# Mutating a nanobody against RelE

The target is the addiction module toxin RelE from Caulobacteraceae.

Target sequence: MDGRRLKAIWTPQAQAELEDGVNFIARDNISAAIATEDRVLASAAGLRDFPNKGRARPDGRRELVVAATPFLLVYRVEHDSVLILRVWHTSREPQA

Starting nanobody, numbered sequentially along the chain: EVQLVESGGGLVQPGGSLRLSCAASGFTSIEFKNIGWVRRAPGKGEELVARIRAGIGSTSYADSVKGRFTISADISKNTAYLQMNSLRVEDTAVYYCAIVLFLGDLSNYFVDYWGQGTLVTVSS

Computed backbone of the complex, before any changes:
Amino acid sequence: MDGRRLKAIWTPQAQAELEDGVNFIARDNISAAIATEDRVLASAAGLRDFPNKGRARPDGRRELVVAATPFLLVYRVEHDSVLILRVWHTSREPQA
Amino acid sequence: EVQLVESGGGLVQPGGSLRLSCAASGFTSIEFKNIGWVRRAPGKGEELVARIRAGIGSTSYADSVKGRFTISADISKNTAYLQMNSLRVEDTAVYYCAIVLFLGDLSNYFVDYWGQGTLVTVSS
Repeated sequence: MDGRRLKAIWTPQAQAELEDGVNFIARDNISAAIATEDRVLASAAGLRDFPNKGRARPDGRRELVVAATPFLLVYRVEHDSVLILRVWHTSREPQA
Repeated sequence: EVQLVESGGGLVQPGGSLRLSCAASGFTSIEFKNIGWVRRAPGKGEELVARIRAGIGSTSYADSVKGRFTISADISKNTAYLQMNSLRVEDTAVYYCAIVLFLGDLSNYFVDYWGQGTLVTVSS
């Protein structure tokens, strides 16, 4: 397992989006914000071992819904890394 | 139970250096946490001077310490460090290691766990 583990690299945009999304939750519920941040970070770390877990997009990026949170990760698999590009809040997506 | 144990504080001359250490124990790895240093001085309130999240590779520094302080971490030892160079009298404070919820800038955070604090005195 360790011989195949990729590095997880976060873009500044993804870092800012995580912080903004967590900050929004923290305004009403600090404990939920902490738990959500932990889940997002753990899911991103898991991509080091399972880079193809997220569904593929036509543009070559991948998307992974972070269970028990309102977020998904947009990322790209590189030769030696997974590049976390976006932390997208699913409530902003049109459902219909 | 998370515990944060600071060391390395003391008395130092202006222009001197100190290195603070924060060993985290319990069930929490610092890889996924923002661990940082909050200082308190009489009349100046509370200031998060630096934070690091080693698993992301991100750091932030207060303007008051940029270029002088460097935060680092050794995940295998579950320990964070603050190298403080070119110390000034105004850096005198109790420095607390903290695990924080970092909310986008150094003036917007919540402390999840506090250390005991270590006194840094910069005096000629």

All structures and mutation effects described here are computed predictions, not measurements.

## Step 1

What does R53D+L103V do in the nanobody's CDR2 and CDR3, when the starting design has no reliable placement on RelE? The pair is predicted to weaken binding. The variant cannot be placed either, so no contacts explain why.

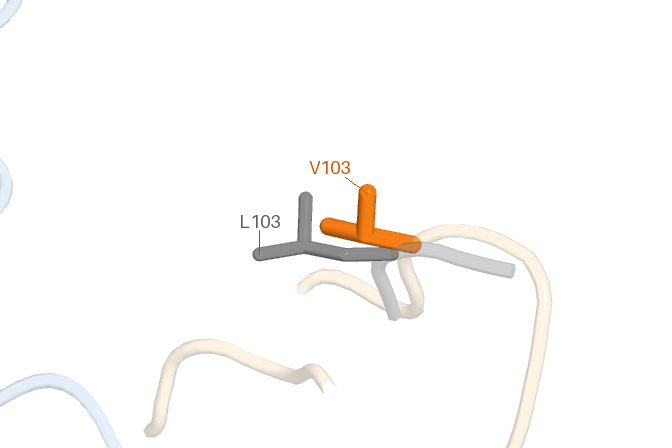
L103V is overlaid with the old side chain gray and the new orange; target residues, blue elsewhere, are too distant to appear. Only one of the repeated predictions is pictured each time, with dashes for its possible hydrogen bonds; the text counts only contacts that most of the models share.

## Step 2

How does introducing two tyrosines, R53Y+G104Y, fare? It comes out behind the start in the prediction, with the binding mode still unresolved.

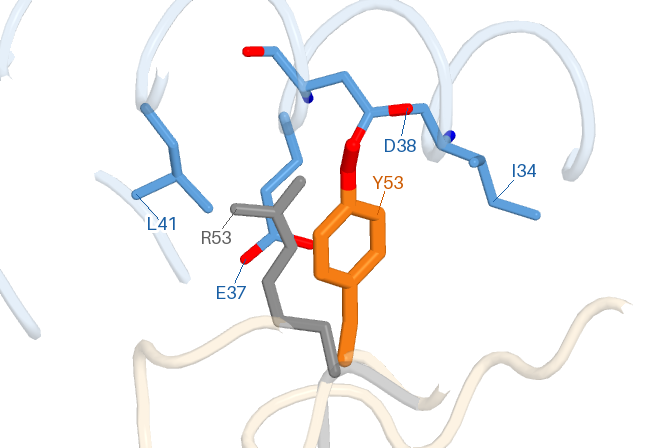
R53Y is overlaid beside target I34, E37, D38 and L41.

## Step 3

What if F32E+F102N makes two aromatic positions polar? The modelled interaction gets weaker, again without dependable contacts to interpret.

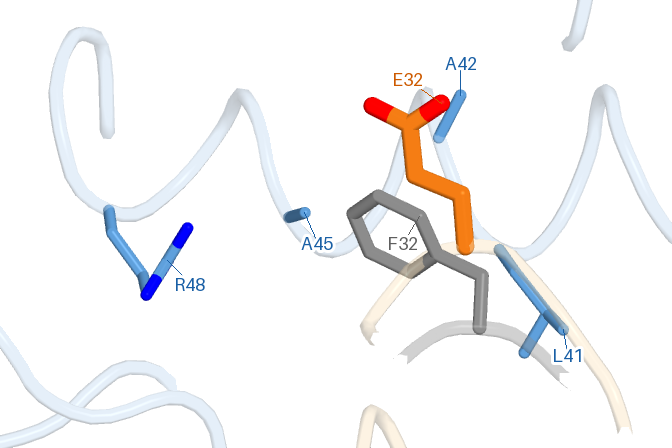
F32E appears with target L41, A42, A45 and R48.

## Step 4

What comes of two polar substitutions in CDR3, L101T+G104H? The result is a predicted loss with uncertain geometry, and the start remains the incumbent.

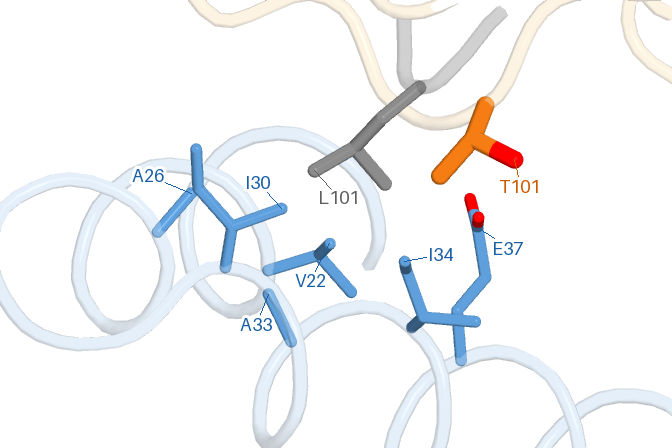
L101T appears with target V22, I30, I34 and E37.

## Step 5

What happens when N34Q+G55A+L103R lengthens one side chain in each CDR? Binding is predicted to strengthen greatly, and this variant becomes the incumbent.

A defined interface emerges. Q34 hydrogen-bonds to target E37, A55 rests against target L41, and R103 grazes target N23 and R27. A longer amide and an added methyl plausibly supply reach and hydrophobic contact, but no single mutation can be credited.

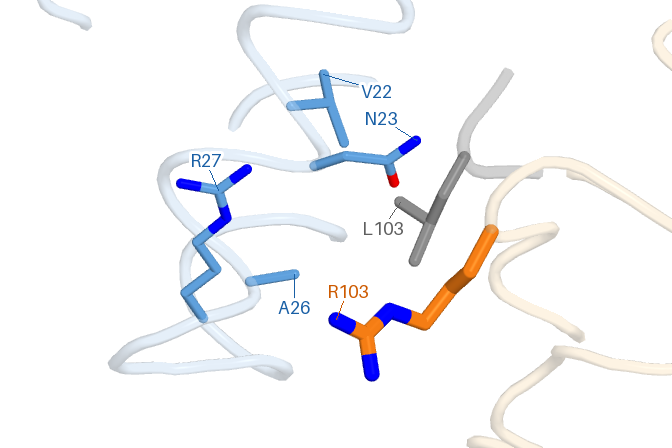
L103R appears with target V22, N23, A26 and R27.

## Step 6

Binder L101 lies against target I34; what does L101Y change? It is predicted to destabilize the complex.

Y101 still meets I34, but the nanobody shifts, perhaps to accommodate the ring. New contacts include a salt bridge from R51 to target E19. However, F32 leaves target D38 and A42, and K33 loses its salt bridge to D38.

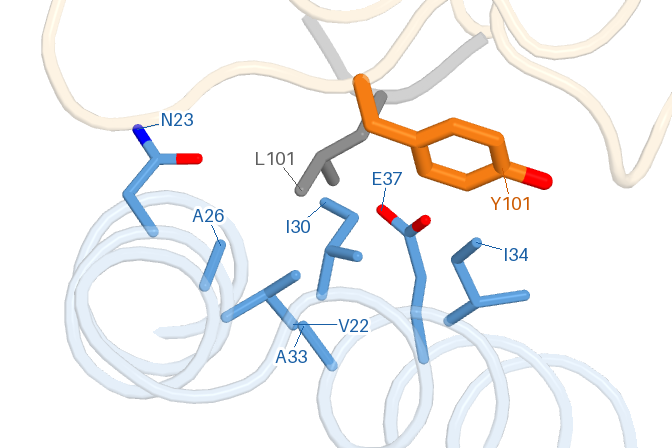
L101Y appears with target V22, I30, I34 and E37.

## Step 7

F32 covers target D38, L41, A42 and A45, L101 meets target I34, and F110 touches target I30 and I34. What does shrinking them through F32L+L101G+F110I do? The modelled interaction gets much weaker. The placement becomes unreliable, probably because so much hydrophobic surface disappears at once.

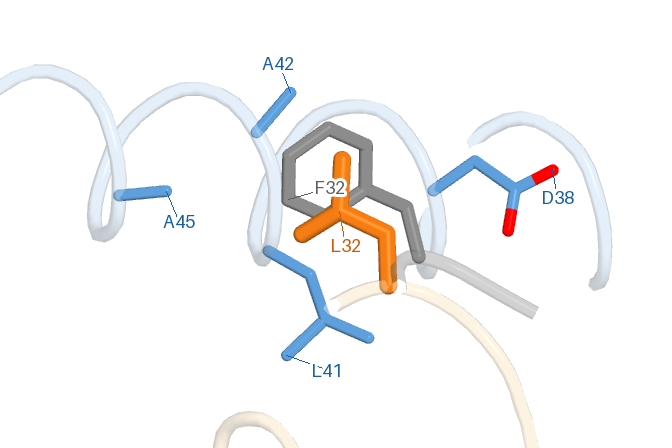
F32L appears with target D38, L41, A42 and A45.

## Step 8

What about enlarging side chains with F32Y+Q34Y+I56F? F32 sits on the target helix, Q34 bonds to target E37, and I56 contacts target W10, Q15 and L41. This variant falls behind in the prediction.

Y32 now touches target W10 and L41, Y34 hydrogen-bonds to target E19, and F56 trades target L41 for L18. The salt bridge from E31 to target R48 disappears, as does packing by A55 and L101. The added bulk seems to force a different fit.

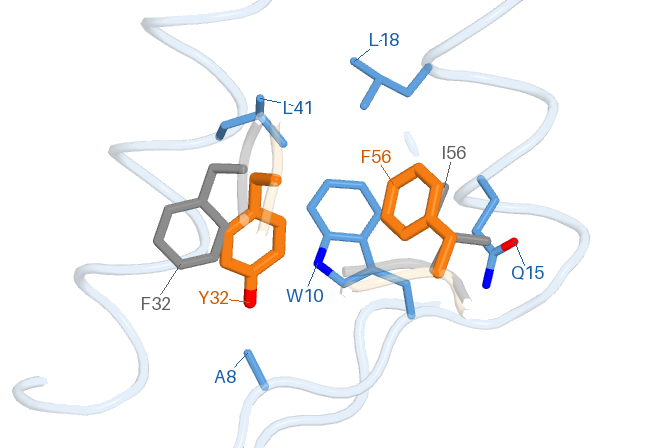
F32Y+I56F is overlaid beside target W10, Q15, L18 and L41.

## Step 9

E31 pairs with target R48, I56 meets target W10, Q15 and L41, and F102 brushes target E19 and N23. How does E31D+I56V+F102L compare? It brings a large predicted loss, leaving no trustworthy placement. The shorter side chains may fail to reach their partners, though their effects cannot be separated.

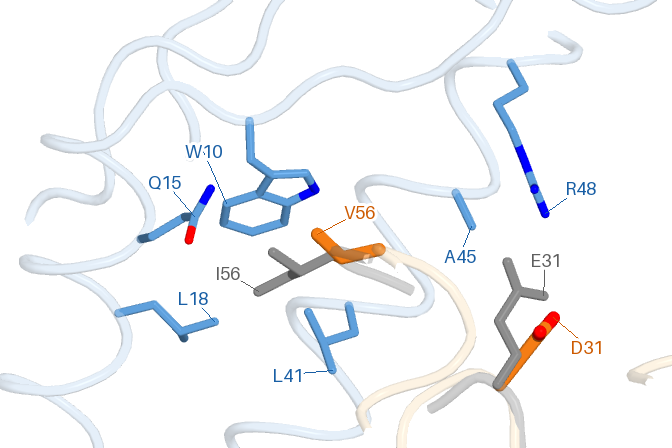
E31D+I56V is superposed on the incumbent's pose beside target W10, Q15, L41 and R48.

## Step 10

What follows from F32W+Q34L+R103T, which alters the ring on target L41, the amide at target E37 and a light contact with target N23 and R27? The complex is predicted to be strongly destabilized, and its geometry is unclear. Leucine cannot make glutamine's side-chain hydrogen bond, and tryptophan may crowd the helix.

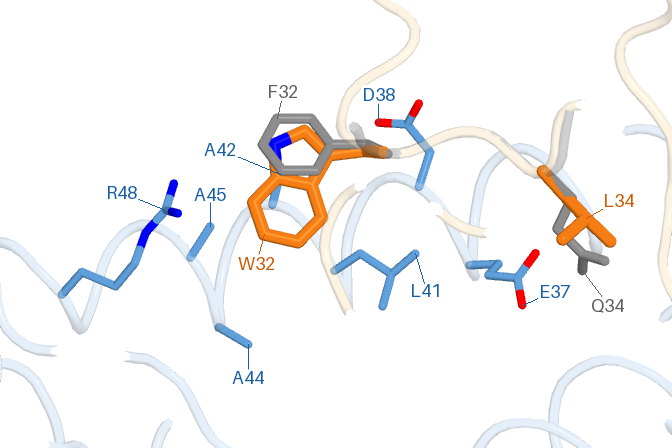
F32W+Q34L is superposed on the incumbent's pose beside target E37, D38, L41 and A45.

## Step 11

With F32 on target L41, F102 near target E19 and N23, and F110 on target I30 and I34, what does F32G+F102M+F110Y do? Predicted binding weakens sharply, and no clear binding mode remains. Removing the F32 ring is a likely contributor, but is not tested alone.

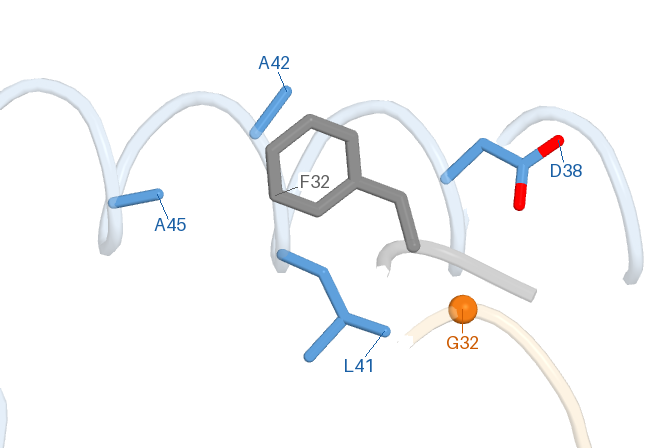
F32G appears with target D38, L41, A42 and A45.

## Step 12

I56 nestles against target W10, Q15 and L41; what does I56H do by itself? It comes out far behind in the prediction. H56 keeps W10 and Q15 but loses L41, suggesting that a flat, polar ring substitutes poorly for a branched hydrocarbon against that leucine.

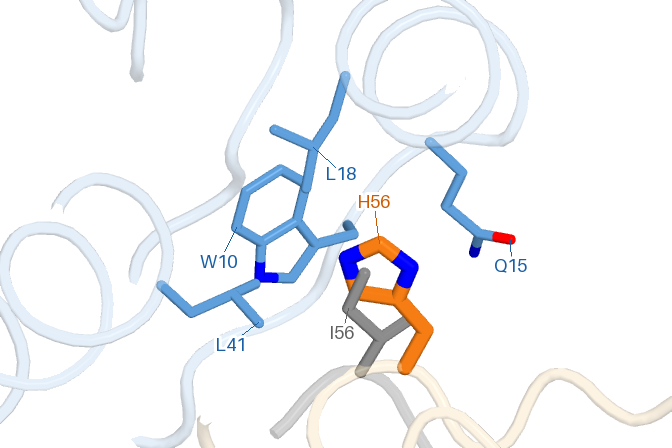
I56H appears with target W10, Q15, L18 and L41.

## Step 13

F102 only skims target E19 and N23, while F110 leans on target I30 and I34. What if F102V+F110A removes both rings? The modelled interaction gets stronger, and both mutations join the incumbent.

V102 keeps the same light contacts and A110 retains only I30. Q34 keeps its hydrogen bond to target E37 but loses its packing there. Less bulk may let CDR3 settle more easily, although the contacts do not explain the gain.

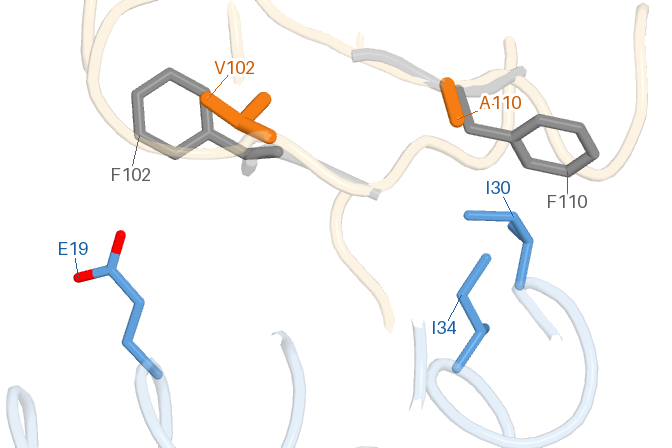
F102V+F110A appears with target E19, I30 and I34.

## Step 14

F32 occupies its usual helical patch, R103 grazes target E19, N23 and I30, and N108 has no steady partner. Where does F32Y+R103V+N108G land? It trails the incumbent in the prediction. Y32 preserves phenylalanine's contacts, V103 brushes only N23, and G108 stays unengaged, so the cause is unclear.

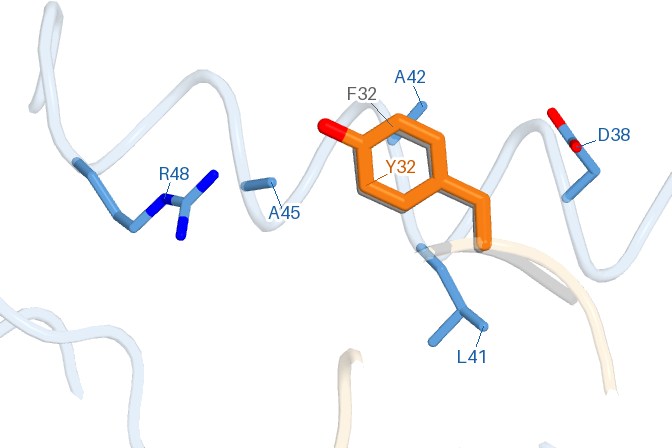
F32Y appears with target D38, L41, A42, A45 and R48.

## Step 15

What about F32Y+L101R, given that F32 covers that same patch and L101 now contacts target V22 and I34? The predicted loss is large, and the nanobody cannot be reliably positioned. Since Y32 keeps its contacts in step 14, suspicion falls on placing a charged arginine against two hydrophobic residues.

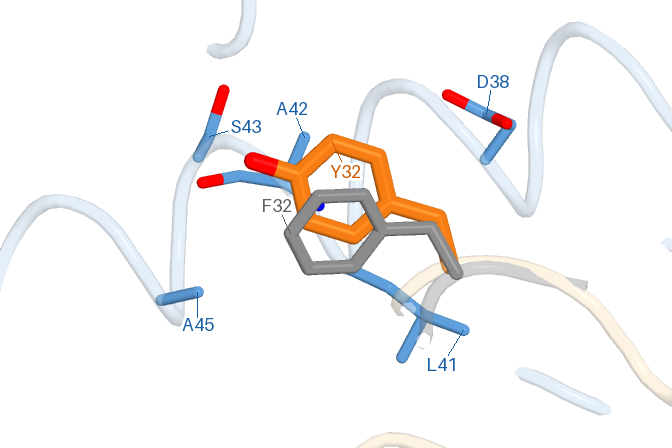
F32Y is superposed on the incumbent's pose beside target D38, L41, A42 and A45.

## Step 16

D112 hydrogen-bonds to target S31 and touches target I34; what does D112G do? It is predicted to stabilize the complex and is carried forward.

G112 makes only glancing contact with target I30 and I34, and A110 leaves I30. However, K33 and I99 now close against I34, and Q34 regains its packing with target E37. Removing a carboxylate beside a hydrophobic residue may allow a snugger fit that outweighs the lost hydrogen bond.

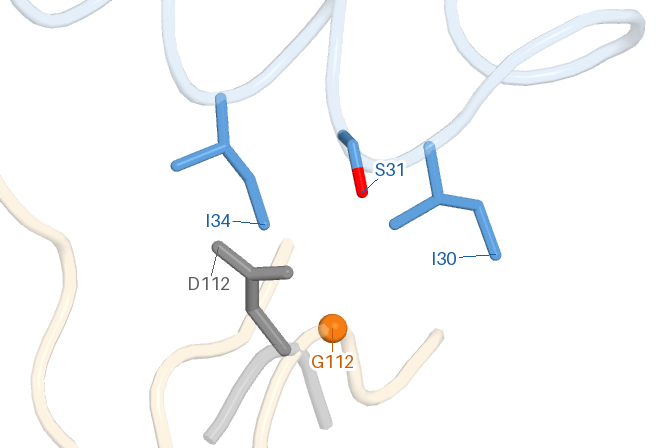
D112G appears with target I30, S31 and I34.

## Step 17

Y113 also rests on target I34; what is the effect of Y113S? Predicted binding is essentially unchanged, and the incumbent stays. S113 has no consistent target contact, so the ring appears dispensable, perhaps because other binder residues already cover I34.

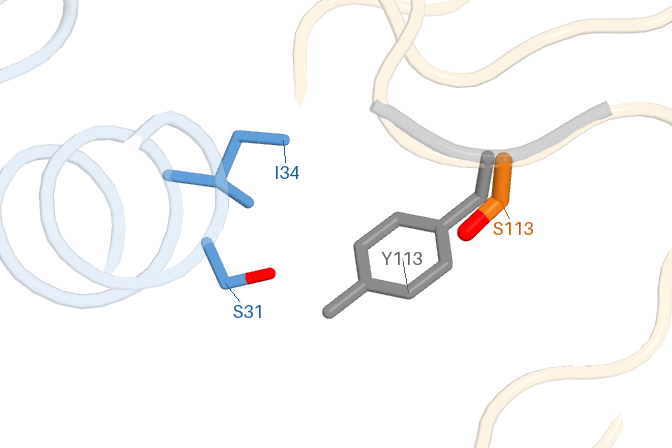
Y113S appears with target S31 and I34.

## What the predictions favor

The best design carries N34Q+G55A+F102V+L103R+F110A+D112G and comes out far ahead of the start, with a confidently modelled interface.

Final sequence: EVQLVESGGGLVQPGGSLRLSCAASGFTSIEFKQIGWVRRAPGKGEELVARIRAAIGSTSYADSVKGRFTISADISKNTAYLQMNSLRVEDTAVYYCAIVLVRGDLSNYAVGYWGQGTLVTVSS

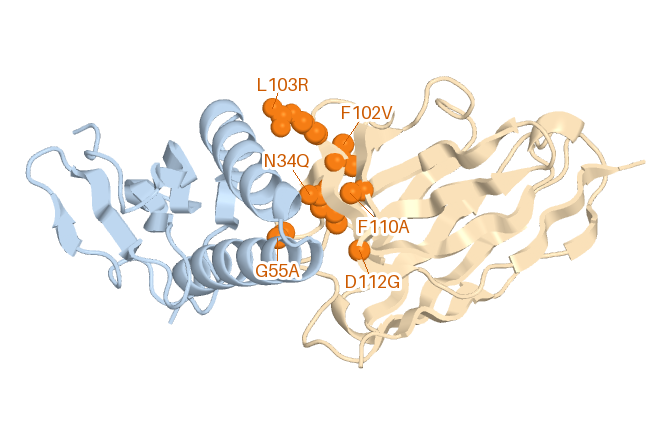
The final complex shows RelE in pale blue and the nanobody in pale orange, with mutated side chains as orange spheres.

The predictions favor hydrophobic coverage of two areas on RelE. Around target L41, the binder offers a phenyl ring at F32, a methyl at A55 and a branched chain at I56, which also reaches target W10. Around target I34, it offers aliphatic I99 and L101. Single mutations support the choices at 56 and 101, whereas the case for F32 rests on combinations.

Polar contacts border these patches. Binder E31, K33 and R53 form salt bridges with target R48, D38 and E37 respectively, and the Q34 amide also bonds to E37. Backbone hydrogen bonds link V102 to target N23 and G104 to target E19.

The predictions also favor smaller residues at binder positions 102 and 110 together, and glycine at 112. They argue against histidine at 56, tyrosine or probably a charge at 101, and combinations that replace F32 or Q34.